Binder design against the endonuclease YncB

The target was endonuclease YncB (thermonuclease family) from Hyphomicrobiales.

Target sequence: MMQKPKIWALALILIAAGAVQAEAQSRSGLVSVANGSRFQLQGSNLWVRLYGIETCDLEQRAFFNGVGWPCGIVAAGWLTQITLGYAIKCIDEGSAEYATFYGRCFLPSGEDIAKLALEKGMAIAKRVNGEPIEESYGLIEAEAREKKAGVWSSNFQSGGNFYRAAD

Starting binder sequence: SDDDDDDEDLEKFRKSLEEEIEDNKEQLEKVAKRRKDDDDDDDDDELIDKREEKLKSFMKILRDFLDSLEK

In silico complex, binder last:
Amino acid sequence: MMQKPKIWALALILIAAGAVQAEAQSRSGLVSVANGSRFQLQGSNLWVRLYGIETCDLEQRAFFNGVGWPCGIVAAGWLTQITLGYAIKCIDEGSAEYATFYGRCFLPSGEDIAKLALEKGMAIAKRVNGEPIEESYGLIEAEAREKKAGVWSSNFQSGGNFYRAAD
Amino acid sequence: SDDDDDDEDLEKFRKSLEEEIEDNKEQLEKVAKRRKDDDDDDDDDELIDKREEKLKSFMKILRDFLDSLEK
């Protein structure tokens, strides 16, 4: 017995389910950036770690042809630049630590900040057992890696792993 | 051929960092225009000023790095 692919059935009602779930737990505010993936929401004293990605730490450097460049400063600067002056909306994806949650965060335009970071090569997809915890982020990362965007133009270390630009 | 590949890679890398600096400048200009048009929230202005100052310091660090590549 073959069950019909649940994918197309779920697609037929995706608007109702997906839209409702996306709005259930969100917080908004101006942000104070600590590094390329971590910031504080003003007004709530909550910290946010961007869900599904990793970036260079603020003091971290990556290497291009033996030259260390400030990948942490670049990532933090980029996040500061794109959020400057905007109220950022974050959907709570779960508690990380005290007063900190993993957030899926959006610009007022509706663009997913983590996706933009991946496209720009400011971030890599977070992985568990070799698999991205968010599959769509892994696909975006793969495209950025092929283009040698951002960190993919150099060697860097993330999550205890040392990564190299594609040969 | 190896020298050409290295030069091309270095130029692409340098250009991407210069684009980041230019993008930062553009955002500072956009925010300045918005604050002139929507000047109703002084608390937000202070936070935005601190973030603008931080972005300018990041740009200085990046410009200093790019300058070191020229030498």
């Amino acid at each position: 017995m073959m069950q019909k692919p649940k994918i197309w059935a779920l697609a037929l009602i995706l608007i109702a389910a997906g839209a409702v779930q996306a709005e259930a737990q969100s917080r908004s505010g101006l942000v104070s950036v600590a590094n390329g993936s971590r910031f504080q929401l003003q007004g709530s004293n909550l910290w946010v770690r961007l869900y599904g990605i990793e970036t260079c730490d603020l003091e971290q450097r990556a290497f291009f042809n033996g030259v260390g460049w400030p990948c942490g400063i670049v990532a933090a600067g980029w996040l500061t630049q794109i959020t400057l002056g905007y109220a950022i909306k974050c959907i709570d994806e779960g508690s990380a630590e005290y007063a900190t949650f993993y957030g899926r965060c959006f610009l007022p335009s509706g663009e997913d900040i983590a996706k933009l970071a991946l496209e720009k090569g400011m971030a890599i997809a977070k992985r568990v057992n070799g698999e991205p915890i968010e599959e769509s982020y892994g696909l975006i990362e793969a495209e950025a890696r092929e283009k040698k965007a951002g960190v993919w133009s150099s060697n860097f270390q993330s999550g205890g792993n040392f990564y190299r630009a594609a040969d | 051929s190896d020298d050409d590949d290295d030069d091309e890679d270095l130029e692409k890398f340098r250009k991407s960092l210069e684009e980041e600096i230019e993008d930062n400048k553009e955002q500072l200009e956009k925010v300045a225009k918005r604050r002139k048009d929507d000047d109703d929230d002084d608390d937000d202005d202070e936070l935005i000023d601190k973030r603008e100052e931080k972005l300018k310091s990041f740009m200085k660090i990046l410009r200093d790095f790019l300058d070191s590549l020229e030498k």

All structures and binding outcomes described here were predicted from computer models of the complex, not measured.

The first candidate, Asp23Asn/Leu55Phe, was predicted to be very damaging. In the starting binder, Asp23 on the first helix formed a salt bridge with target Lys120, and Leu55 on the second lay against target Gly77, Thr80 and Gln81. The mutant could not be placed reliably on the target. The lost charge, the bulkier ring or both may have been responsible, and neither mutation was kept.

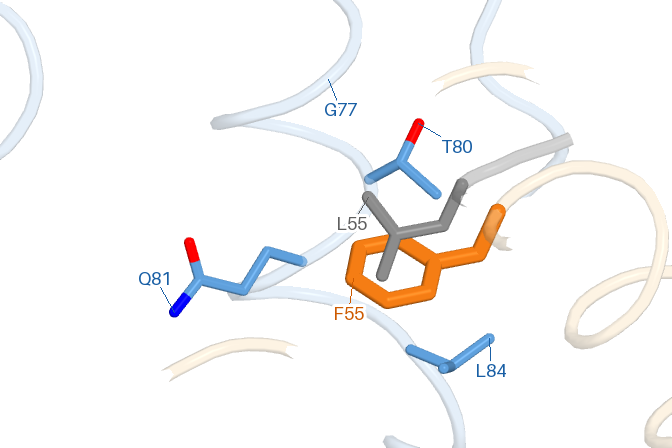
Binder Leu55Phe near target Gly77, Thr80, Gln81 and Leu84, with the old side chain gray, the new one orange and target residues blue. Throughout, dashed lines are the polar contacts of just the one model drawn; the text follows the consensus of the predictions, so the two can differ.

Ile48Pro/Phe65Met greatly underperformed the starting design in silico and was discarded. On the binder's second helix, Ile48 had only grazed target Leu84, whereas Phe65 had rested on target Val67, Trp69 and Pro70. No dependable complex emerged. Proline tends to break helices and methionine lacks a flat aromatic face, so either could have contributed.

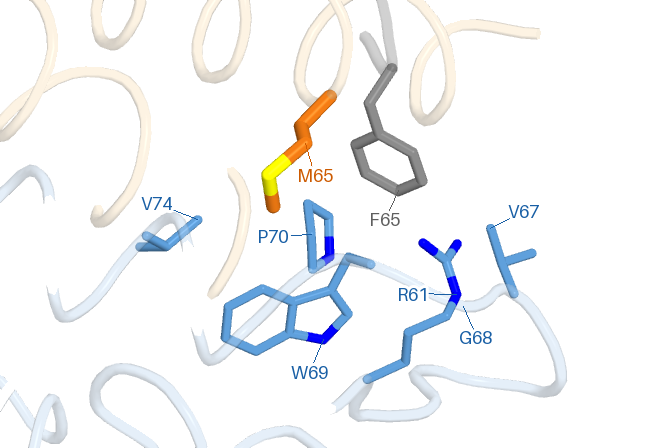
Binder Phe65Met beside target Val67, Trp69 and Pro70.

With Ile61Phe/Phe65Trp, the modelled interface deteriorated sharply, and the starting design remained the best so far. Binder Ile61 had touched target Ile73, one helical turn from binder Phe65. Enlarging both neighbours may have crowded this hydrophobic patch, although the model was too uncertain to show it.

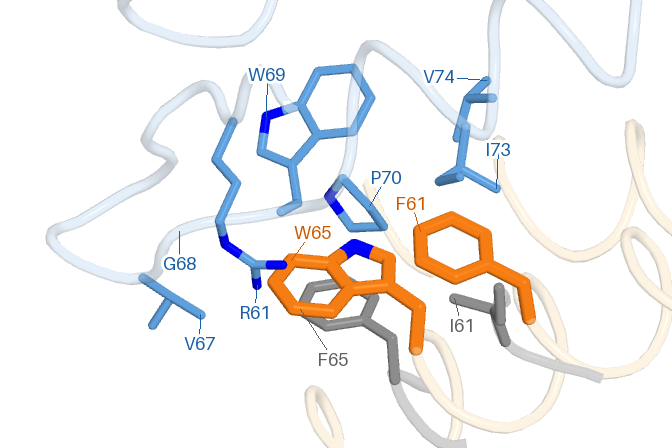
Binder Ile61Phe/Phe65Trp, overlaid on the earlier design's pose, near target Val67, Trp69, Pro70 and Ile73.

Gln27Arg/Asp39Gly was predicted to strengthen binding. Binder Gln27, on the first helix, had lain against target Gln81 and Leu84 and hydrogen-bonded to their backbones. Arg27 kept that packing and the Leu84 bond, and also reached target Tyr86, adding packing and a hydrogen bond, while binder Arg34 lost its contact with that ring. Binder position 39, in a loop, made no lasting contact before or after. The arginine's reach was thus the likelier explanation, though it was not tested alone. Both mutations entered the best design so far.

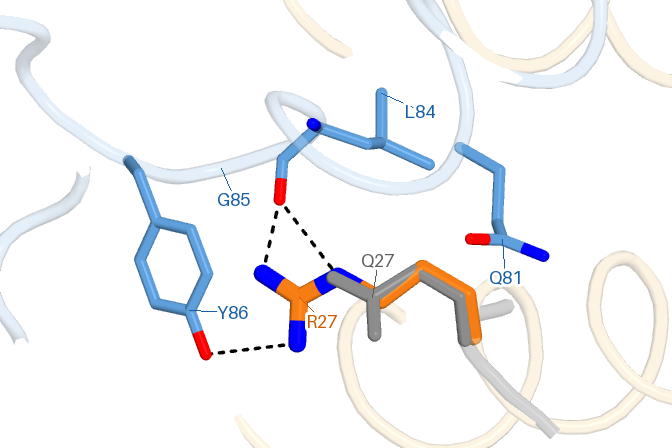
Binder Gln27Arg beside target Gln81, Leu84, Gly85 and Tyr86.

Glu20Asp/Val31Leu was predicted to be very harmful and was dropped. Binder Glu20 had paired with target Lys120 and touched Met122, while binder Val31 had met target Leu84. The candidate had no clear binding mode. A shorter acid might have fallen short of the lysine, or the larger leucine might have fitted poorly.

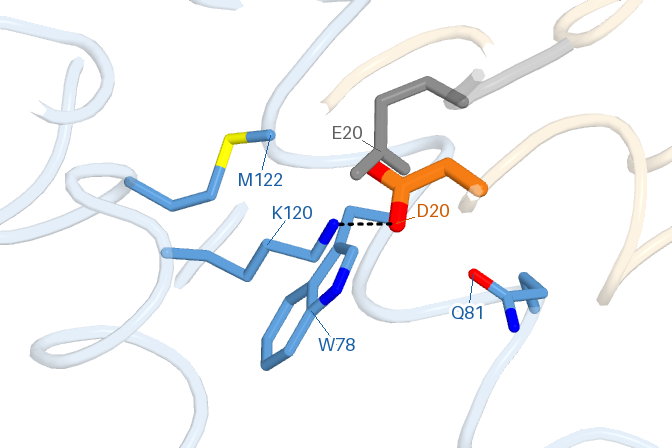
Binder Glu20Asp near target Trp78, Gln81, Lys120 and Met122.

Asp9Tyr underperformed the best design so far in silico. Early in the binder's first helix, Asp9 had touched target Phe64 and formed a salt bridge with target Lys148. Tyrosine contacted both and hydrogen-bonded to the lysine, which suggested that a neutral ring did not make up for the lost charge pair. Asp9 stayed.

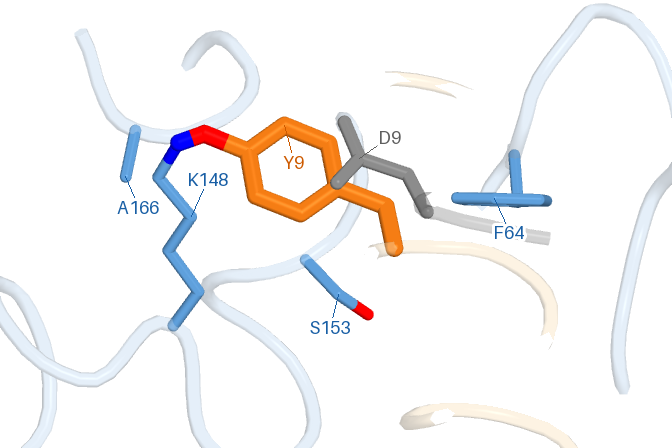
Binder Asp9Tyr beside target Phe64 and Lys148.

Leu55Gln was predicted to weaken binding greatly and was not kept. Binder Leu55 had covered the target helix at Gly77, Thr80 and Gln81, and with glutamine the complex could no longer be modelled with confidence. Glycine leaves a shallow hollow on a helix, where a polar amide would probably be buried without good hydrogen-bond partners.

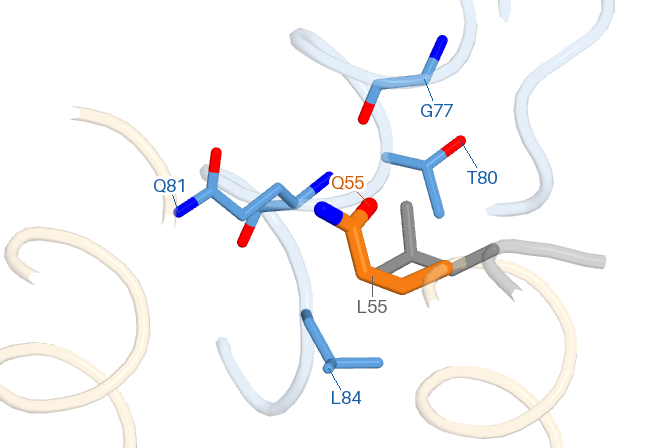
Binder Leu55Gln facing target Gly77, Thr80 and Gln81.

Asp23Asn/Arg27Leu made the modelled interface deteriorate severely and was rejected. The mutations removed both the charge that paired with target Lys120 and the group that hydrogen-bonded to target Tyr86 and the Leu84 backbone. The new contacts could not be established, nor the two losses separated.

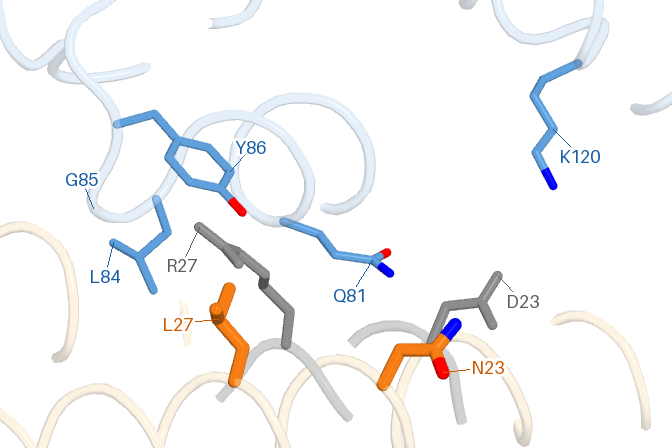
Binder Asp23Asn/Arg27Leu near target Gln81, Leu84, Tyr86 and Lys120.

Asp6Asn/Phe58Arg was predicted to be highly damaging and was set aside. Binder Asp6 had only brushed target Asn65, but binder Phe58, on the second helix, had nestled among target Leu58, Ile73, Ala76 and Gly77. A charge in that nonpolar site was the more plausible cause, though there was no trustworthy complex to confirm it.

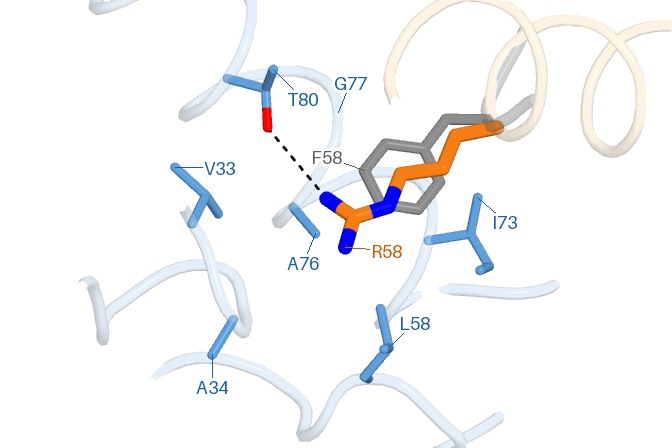
Binder Phe58Arg among target Leu58, Ile73, Ala76 and Gly77.

In silico, Phe13Lys/Phe65His underperformed by a wide margin. The two binder phenylalanines had approached target Trp69 from different helices, with Phe13 also touching target Phe64. More polar side chains presumably covered this aromatic region poorly, and the binder found no well-defined position. Both phenylalanines were retained.

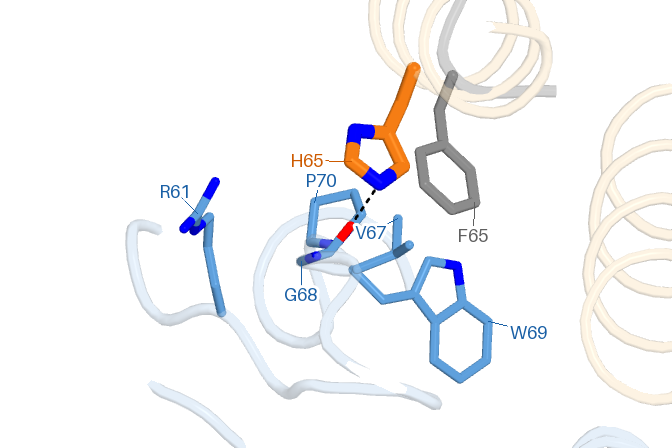
Binder Phe65His beside target Val67, Gly68, Trp69 and Pro70.

Leu55Tyr was predicted to be strongly harmful, so the leucine stayed. Its fit against target Gly77, Thr80 and Gln81 gave way to an uncertain complex. Together with the glutamine and phenylalanine candidates, this suggested a site suited to a nonpolar side chain smaller than an aromatic one.

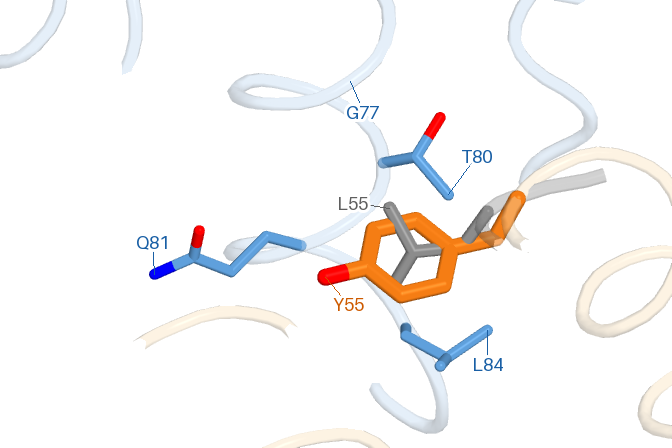
Binder Leu55Tyr facing target Gly77, Thr80, Gln81 and Leu84.

Phe58Tyr outperformed the best design so far in silico and was carried forward. Binder Tyr58 sat against the same target residues as phenylalanine had, namely Leu58, Ile73, Ala76 and Gly77. Elsewhere, binder Asp9 loosened from target Phe64, and binder Lys54 lost a hydrogen bond to the backbone of target Val33. The ring preserved the hydrophobic packing, but the contacts did not explain the gain.

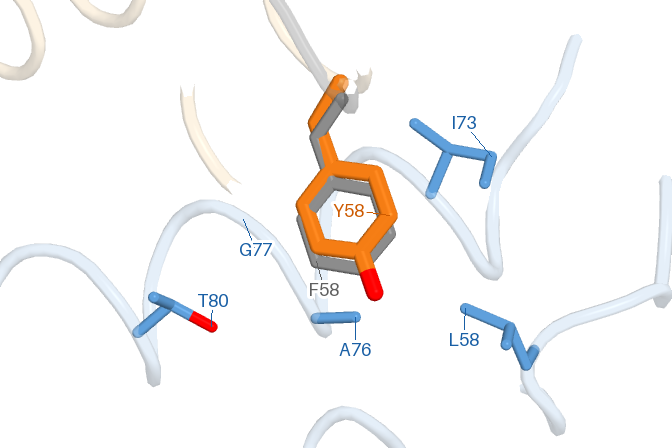
Binder Phe58Tyr among target Leu58, Ile73, Ala76, Gly77 and Thr80.

Arg27Ile was predicted to weaken binding substantially and was discarded. Isoleucine still touched target Gln81 and Leu84, but it lost Tyr86 and the hydrogen bond to the Leu84 backbone. Binder Leu55 also slipped off target Gln81. Binder Arg51 gained packing against target Leu84, and binder Lys54 regained its backbone bond, without compensating. This single mutation suggested that position 27 needed length and a hydrogen-bond donor.

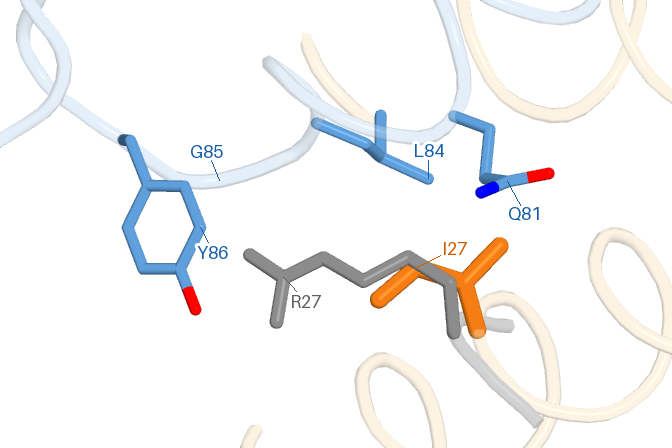
Binder Arg27Ile beside target Gln81, Leu84 and Tyr86.

Under Asp9Glu/Glu52Asp, the modelled interface deteriorated greatly, and neither mutation was kept. Binder Glu9 formed a salt bridge with target Lys148, which Asp9 by then scarcely reached, while the shortened Asp52 nearly lost the contact that Glu52 had made with target Leu84. Binder Arg51 and Lys54 gained the same contacts as in the preceding candidate. Poorer packing from position 52 was a possible cause, but the contacts did not readily explain so large a decline.

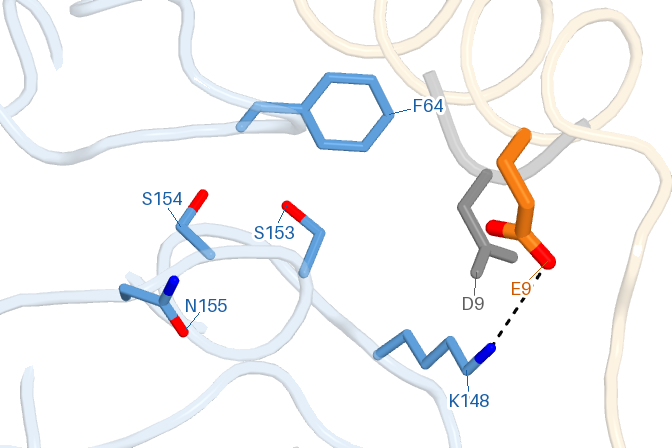
Binder Asp9Glu near target Phe64, Lys148 and Ser153.

Glu52Asp/Phe65Val was predicted to be severely damaging and was dropped. It shortened the binder side chains facing target Leu84 and the Val67, Trp69 and Pro70 patch, and no reliable arrangement resulted. Both sites may have lost packing, but their shares could not be told apart.

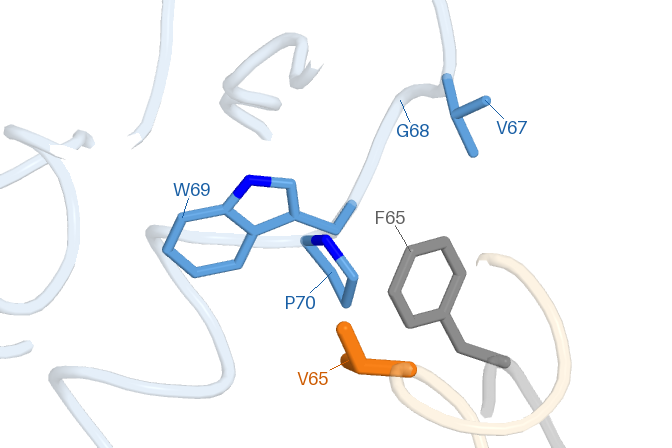
Binder Phe65Val beside target Val67, Trp69 and Pro70.

Asp6Thr/Arg27Phe underperformed heavily in silico and was rejected. Binder Asp6 had no persistent partner, whereas Arg27 had engaged target Gln81, Leu84 and Tyr86. The mutant's placement was uncertain, but phenylalanine, like leucine and isoleucine, has no side-chain donor to offer the target backbone, which may explain the result.

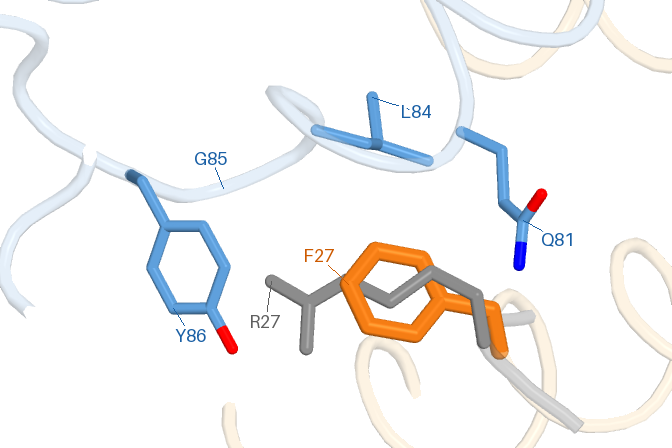
Binder Arg27Phe beside target Gln81, Leu84, Gly85 and Tyr86.

Leu17Asn/Arg51Glu was predicted to be advantageous and became the best design so far. On the binder's first helix, Leu17 had leaned on target Val74, and Asn17 instead hydrogen-bonded to target Trp69. On the second, Arg51 had only skimmed the target, whereas Glu51 lay against target Ser32 and hydrogen-bonded to it and to the Val33 backbone. Binder Phe13 also gained contact with target Phe156, binder Ile48 with target Gly85, and binder Lys54 a hydrogen bond to target Ser32. The new polar contacts may have seated both helices better, though neither mutation could be credited alone.

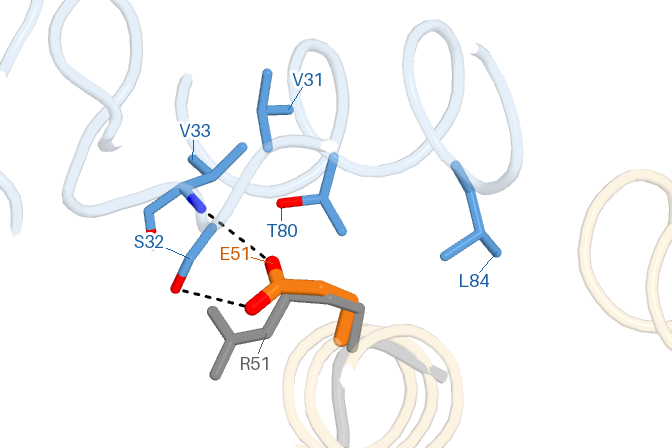
Binder Arg51Glu near target Val31, Ser32, Val33, Thr80 and Leu84.

The best design overall carried Leu17Asn/Gln27Arg/Asp39Gly/Arg51Glu/Phe58Tyr. It far outperformed the starting design in silico, and its interface was predicted with confidence.

Final binder sequence: SDDDDDDEDLEKFRKSNEEEIEDNKERLEKVAKRRKDDGDDDDDDELIDKEEEKLKSYMKILRDFLDSLEK

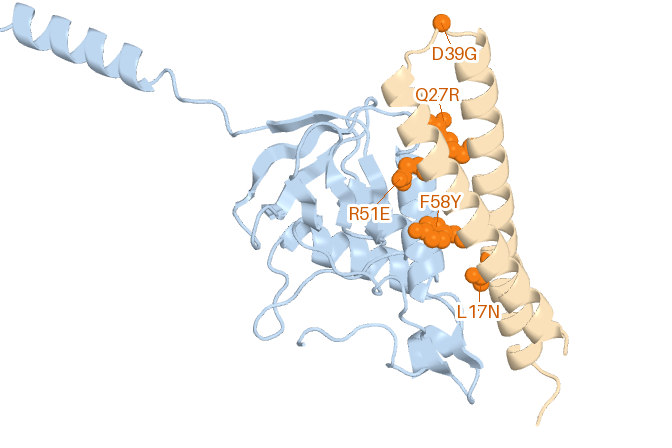
The whole final complex, with the target pale blue, the binder pale orange and side chains that differ from the start as orange spheres.

Overall, the predictions favored a binder whose second helix laid a hydrophobic stripe along the target. It had leucine at 55 over target Gly77, an aromatic ring at 58, preferably tyrosine, against target Ile73 and Ala76, and Ile61 and Leu62 over target Ile73 and Val74. Binder Phe65 and Phe13 flanked target Trp69, although these two were only ever mutated alongside another residue.

Around that core, the predictions favored polar side chains with the reach to meet their partners: binder Arg27 at target Tyr86 and the Leu84 backbone, Glu20 at target Lys120, Asn17 at target Trp69, Glu51 and Lys54 at the target strand bearing Ser32 and Val33, and Glu52 against target Leu84. They argued most clearly against glutamine or an aromatic ring at binder position 55 and a purely hydrophobic residue at 27, and less strongly against tyrosine at 9. On the weaker evidence of paired mutations, they also disfavored a positive charge at 58, shorter acids at 20 and 52, a neutral residue at 23, proline within the second helix and replacement of Phe65.